Mutating a minibinder against an acylphosphatase

The target is an acylphosphatase from an unclassified member of the Elusimicrobiota.

Target sequence: MLKYRIIVTGRVQGIGYRYFVVNAAKKYCITGWVRNLLSEQVEALAEGEEADINDFLEYIKTKHPYALVKNVTCSKSEIKKPEFSDFRVNF

Starting binder sequence: SERRELAKKILVRVLKEFGVDDPVDFVKKVVKEGDFPLYYKVMKEAEKEGLTEKEIDEILDEAYKILEALEAQ

Computed backbone of the complex, before any changes:
């Protein structure tokens, strides 16, 4: 299974985007967290199978009705087991 | 603070205009049901009533933490 560190850049704060990411993570069986950054970016850590993470990434890029996602950068690593048991907003 | 309590009262009043009982119920609808059009409408109405985006976010983040604590029981 994989761990992705994800940075989403664009108009993604003030529209419930973190809550949208939580909703999407549960839909695609992703564990981890999401948080706002000071630079008007959203950071997420996503753990799951590669196919599930790919579907999750596509969903969060394209499916929020009011977000304008301009860029998504990712870094990935292999993990033996998930570090997180759920997906939550990280404060 | 007195400002934080006023902001909560205003947000609750706005939520009730959209048929939502309180901020915890609101966050539940958004997170569990994916009702992001409702989120947008509430944010815009609350801003018209004089709440800042930061104030609304702080209240909703507190509600989110309460929702998660209730679901952990």
């Amino acid at each position: 299974m994989l761990k992705y560190r994800i940075i989403v850049t664009g108009r993604v704060q003030g529209i419930g985007y973190r809550y949208f990411v939580v909703n999407a993570a549960k839909k695609y069986c992703i564990t981890g967290w999401v948080r706002n950054l000071l630079s008007e970016q959203v950071e997420a850590l996503a753990e799951g199978e590669e196919a599930d993470i790919n579907d999750f990434l596509e969903y969060i890029k394209t499916k929020h009705p009011y977000a304008l996602v301009k860029n998504v950068t990712c870094s990935k690593s292999e993990i033996k087991k998930p570090e997180f048991s759920d997906f939550r907003v990280n404060f | 603070s007195e400002r934080r309590e006023l902001a909560k009262k205003i947000l609750v009043r706005v939520l009730k205009e959209f048929g939502v009982d309180d901020p915890v119920d609101f966050v539940k609808k958004v997170v569990k049901e994916g009702d992001f059009p409702l989120y947008y409408k509430v944010m815009k109405e609350a801003e018209k009533e004089g709440l800042t985006e930061k104030e609304i976010d702080e209240i909703l983040d507190e509600a989110y933490k309460i929702l998660e604590a209730l679901e952990a029981q």

All structures and binding effects described here are predicted by computer rather than measured.

The first candidate carries the binder mutations F36L and K65V. The model suggests that they leave affinity lower than before. The binder's Phe36 rests against target Tyr19, Phe20, His64 and Pro65, whereas leucine reaches only Phe20. Val65 keeps the lysine's contact with target Phe91. Despite new hydrogen bonds elsewhere, losing the broad ring probably costs packing, although the two mutations cannot be separated. The starting sequence remains the working design.

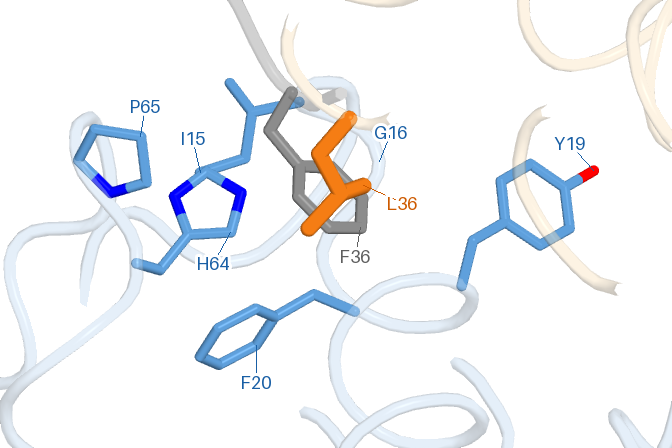
F36L beside target Tyr19, Phe20, His64 and Pro65, with the old side chain gray, the new one orange and the target's residues blue. Dashes in these pictures mark polar contacts in a single prediction; the text goes by what most predictions agree on, which may be fewer bonds.

Under Y39H, the interface is predicted to become neither stronger nor weaker. Histidine, in the binder's third helix, still lies against target Ile15 and Gly16 but gives up Tyr19, which binder Leu60 now packs against. A smaller ring apparently suffices, but with no clear gain, Tyr39 stays.

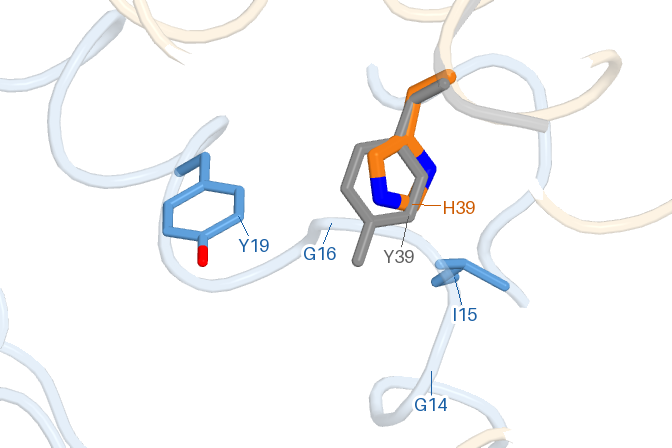
Y39H with target Ile15, Gly16 and Tyr19.

Following Y39D, the modelled complex shows severely impaired binding. No reliable pose emerges, so the new contacts are unknown. Plausibly, a short, charged side chain cannot cover target Ile15 and Gly16 as a ring does, and is costly to withdraw from water. The candidate is dropped.

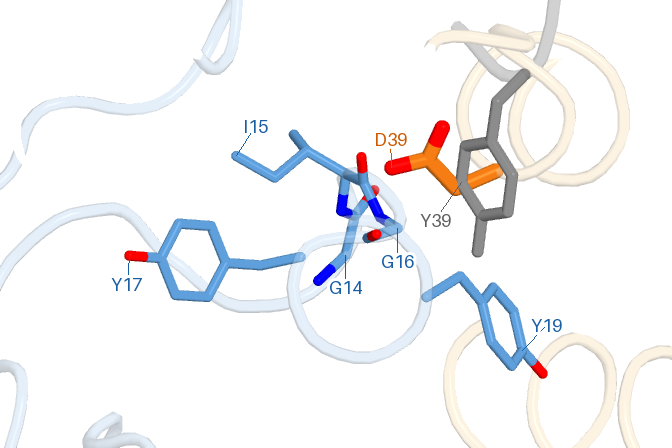
Y39D, overlaid on the earlier design's pose, near target Ile15, Gly16 and Tyr19.

With D57E, predicted affinity increases. Asp57, in the binder's fourth helix, has no stable contact with the target, but glutamate is one methylene longer and hydrogen-bonds to the backbone of target Gly14. Binder Phe36 also gains target Asn23, and binder Leu60 and Asp61 engage target Tyr19 more fully, so the benefit may extend beyond the new bond. This candidate becomes the working design.

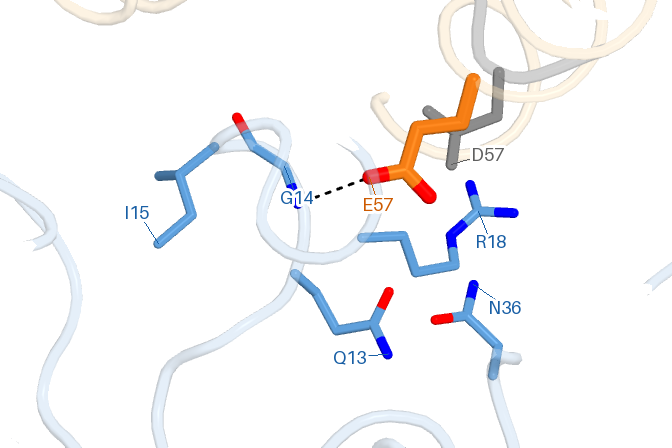
D57E near target Gly14 and Arg18.

Introduced at the same position, E57K gives a predicted affinity that is badly compromised. The bond to target Gly14 disappears, and lysine places a positive charge near target Arg18. Repulsion is the likely reason for so large a loss. Glu57 is retained.

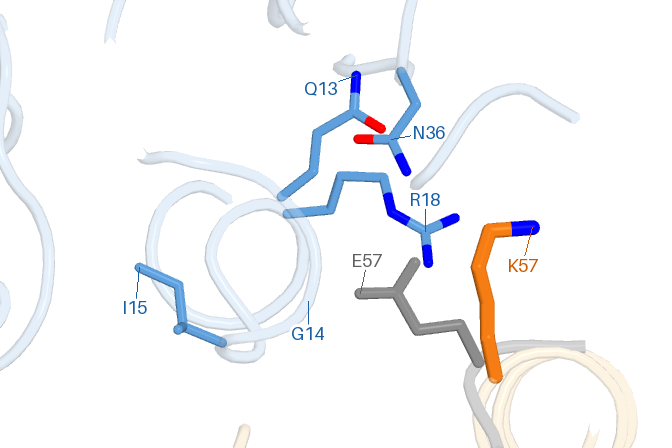
E57K near target Gly14 and Arg18.

In a word, the prediction for Y40L with K65L is worse. The leucines preserve the old contacts, position 40 with target Tyr66 and position 65 with target Phe91, while binder Phe36 loses target Asn23. Leucine may fit less well than a flat ring beside Tyr66, but the contacts do not show which mutation is responsible. Neither is kept.

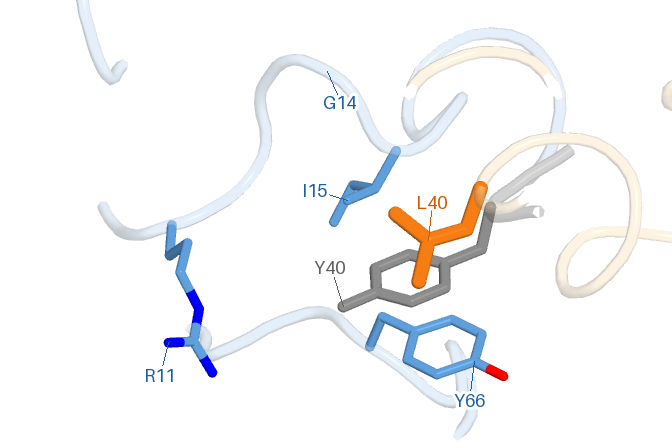
Y40L beside target Tyr66.

The model suggests that K32N and L60I together leave affinity higher than before. Lys32, in the binder's second helix, sits close to the similarly charged target Lys26, whereas neutral asparagine hydrogen-bonds to it. Ile60 still packs against target Tyr19, although the backbone hydrogen bond there is lost, as are contacts with Tyr19 from binder Val30, Tyr39 and the Asp61 backbone. Relief of repulsion is an attractive explanation, but neither mutation is tested alone. Both enter the working design.

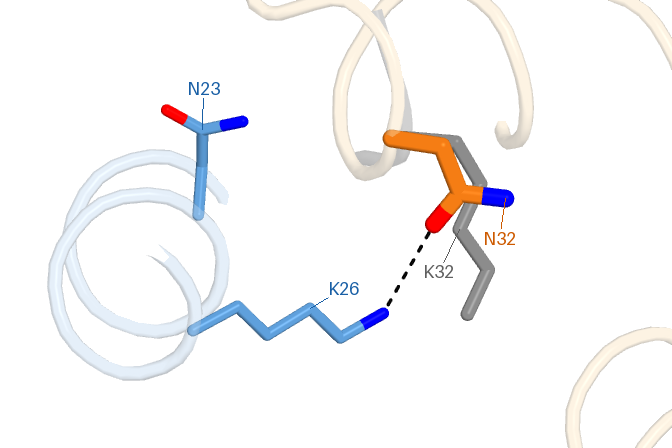
K32N with target Asn23 and Lys26.

Under N32H, the computed strength of the interface stays about the same. Histidine preserves the hydrogen bond to target Lys26, suggesting that either an amide or an imidazole can serve as its partner. The working design keeps Asn32.

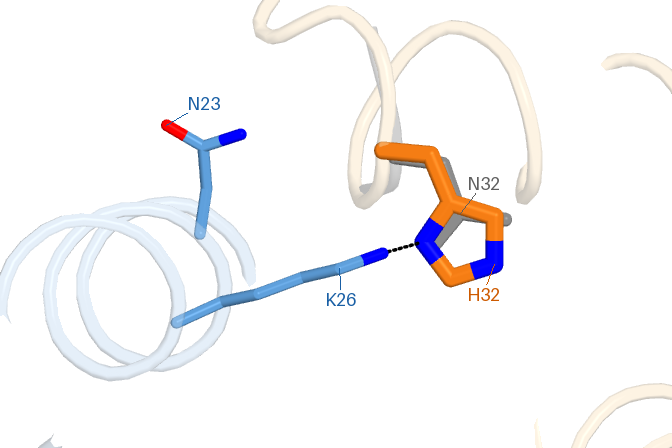
N32H with target Asn23 and Lys26.

Following P37I and E68V, the complex is predicted to show improved binding. The binder's Pro37 only grazes target Pro65 and Tyr66, while isoleucine settles against both. Val68 gives up the glutamate's salt bridge to target Arg88 but still packs against that residue. Added nonpolar contact at position 37 may outweigh the lost bridge, though the individual contributions are unknown. Both mutations are carried forward.

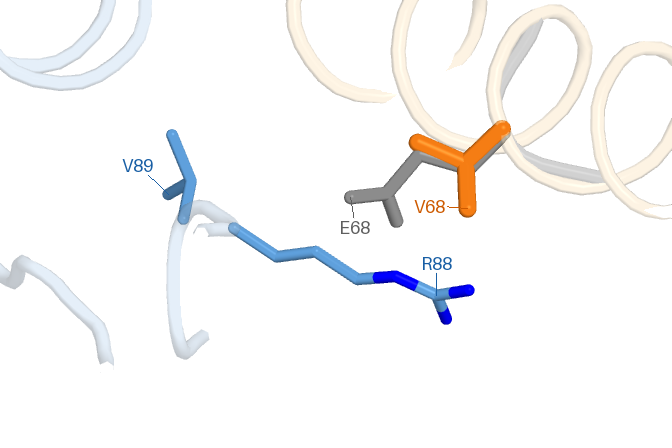
E68V beside target Arg88 and Val89.

With Y64E, affinity is expected to decrease sharply. The binder's Tyr64 packs against target Tyr19, Val89 and Phe91 and hydrogen-bonds to the Val89 backbone. Of these, glutamate retains only Tyr19. It probably underfills the site while bringing a charge into largely hydrophobic surroundings. Tyr64 stays.

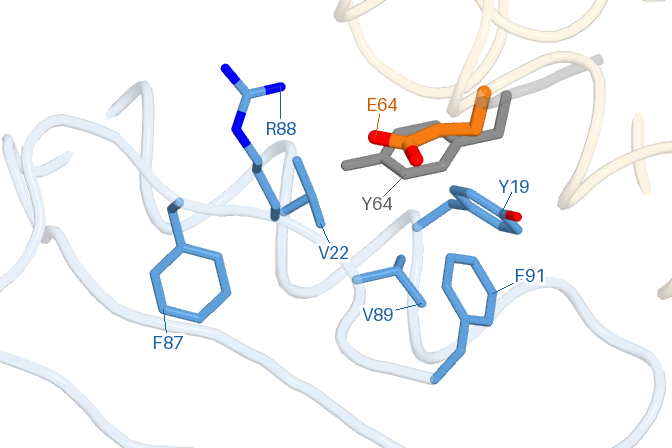
Y64E among target Tyr19, Val89 and Phe91.

Introduced into the binder, Y39W lowers the predicted affinity. Tryptophan keeps target Ile15 and Gly16 and adds Tyr19, and binder Glu57 gains a salt bridge to target Arg18. However, binder Phe36 loses target Asn23, and binder Glu53 no longer packs against target Gly14. The bulkier ring may shift its neighbours, so that added contact does not mean a better fit. It is not adopted.

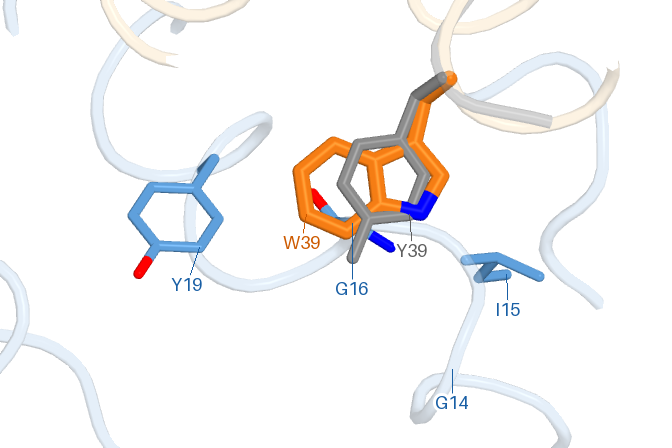
Y39W with target Gly14, Ile15, Gly16 and Tyr19.

The computed effect of Y40H with E53S is, in a word, neutral. His40 rests on target Tyr66 as tyrosine does. Ser53 loses both the glutamate's packing and its backbone hydrogen bond at target Gly14. Unless the mutations offset each other, those contacts seem to matter little. The working design is unchanged.

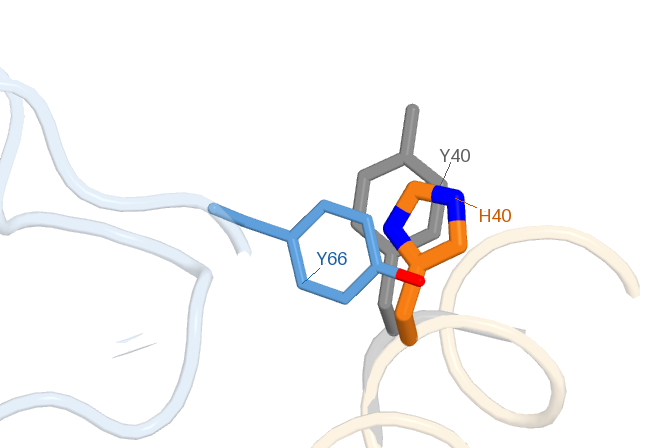
Y40H beside target Tyr66.

The model suggests that N32Q and D61L leave affinity lower than before. Gln32 merely brushes target Asn23 and Lys26, without the asparagine's hydrogen bond. Leu61 retains target Phe91 but cannot reproduce the aspartate's salt bridge to target Arg18 or its hydrogen bond to target Tyr19. Either set of polar losses could explain the decline, which new packing on Tyr19 elsewhere does not offset. Both mutations are discarded.

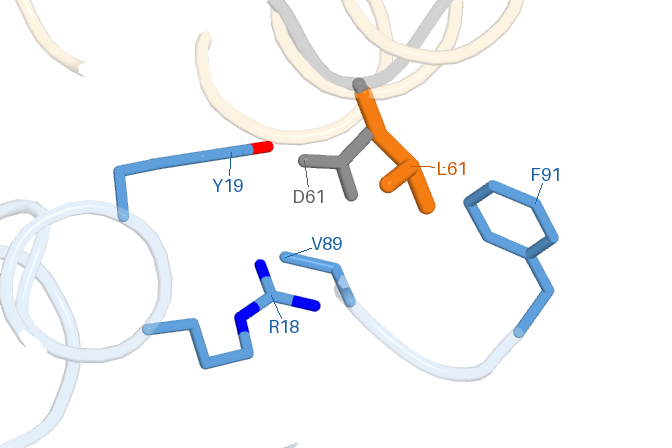
D61L near target Arg18, Tyr19 and Phe91.

Under M43L and V68F, the modelled interface becomes weaker. Binder position 43 hardly reaches the target's Gly14 loop with either side chain, and Phe68 packs against target Arg88 as valine does. Elsewhere, binder Val31 loses target Val22 and binder Glu53 loses packing on target Gly14, while other contacts form. This mixed rearrangement offers no clear cause. Met43 and Val68 remain.

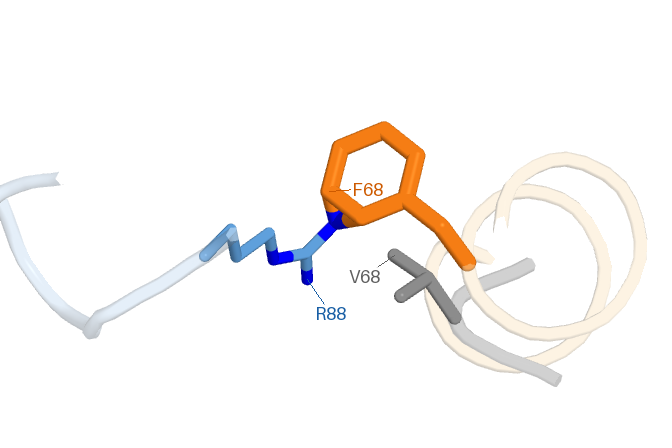
V68F beside target Arg88.

Following Y64F and V68D, the complex shows greatly impaired binding in the model. Phe64 keeps the tyrosine's packing partners and adds target Val22, but without a hydroxyl it loses the bond to the backbone of target Val89. Asp68 scarcely reaches target Arg88, despite their opposite charges. The missing hydrogen bond, the lost packing or both may be responsible. The candidate is set aside.

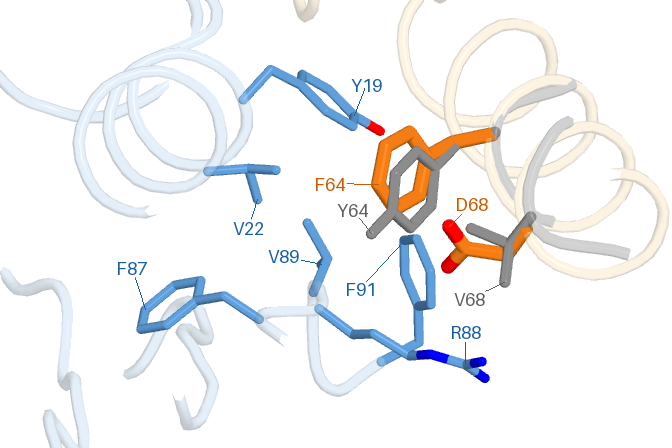
Y64F and V68D with target Tyr19, Val22, Arg88, Val89 and Phe91.

With E53D and E57S, predicted affinity stays roughly where it is. Both binder glutamates hydrogen-bond to the backbone of target Gly14, and neither shorter replacement holds a lasting contact. Those bonds therefore appear dispensable in this design, which cautions against crediting the earlier D57E gain to its hydrogen bond alone. The glutamates are retained.

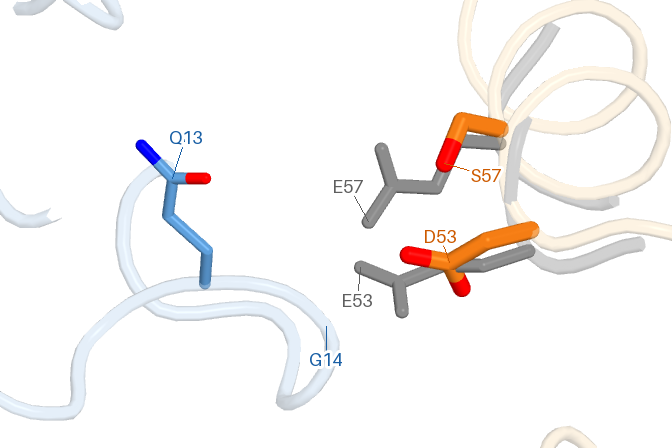
E53D and E57S near target Gln13 and Gly14.

The best design overall combines K32N, P37I, D57E, L60I and E68V. It is predicted to bind far better than the starting binder, and its interface is modelled with confidence.

Final binder sequence: SERRELAKKILVRVLKEFGVDDPVDFVKKVVNEGDFILYYKVMKEAEKEGLTEKEIEEIIDEAYKILVALEAQ

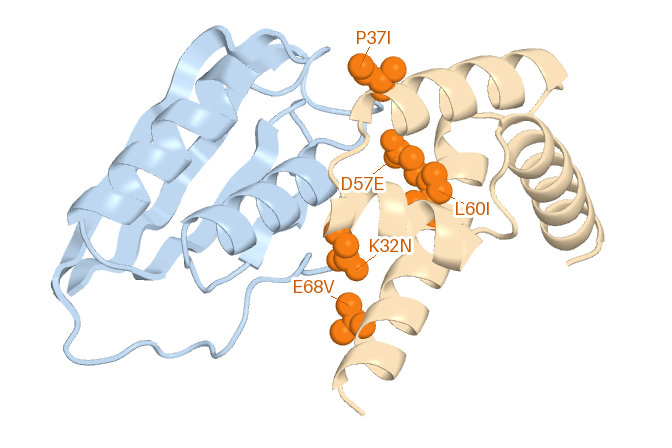
The final complex, with the target pale blue, the binder pale orange and the side chains that differ from the start shown as orange spheres.

For this target, the predictions favor a binder that surrounds target Tyr19 with aromatic and aliphatic side chains, including Val31, Phe36 and Ile60. Binder Tyr64 appears central, pairing hydrophobic packing with a hydrogen bond to the backbone of target Val89. Binder position 39 suits tyrosine or histidine over target Ile15 and Gly16. Mostly on evidence from paired mutations, the predictions also favor binder Phe36 and Ile37 beside target Pro65, a ring at 40 against target Tyr66, lysine at 65 by target Phe91, and valine at 68 against target Arg88.

Near the target's positive charges, the favored binder residues are asparagine or histidine at 32, facing Lys26, and aspartate at 61, bridging to Arg18. Binder positions 53 and 57 tolerate some shorter polar side chains. The predictions argue most strongly against lysine at 57, aspartate at 39, glutamate at 64 and the pairing of Y64F with V68D, and they also disfavor enlarging position 39 to tryptophan.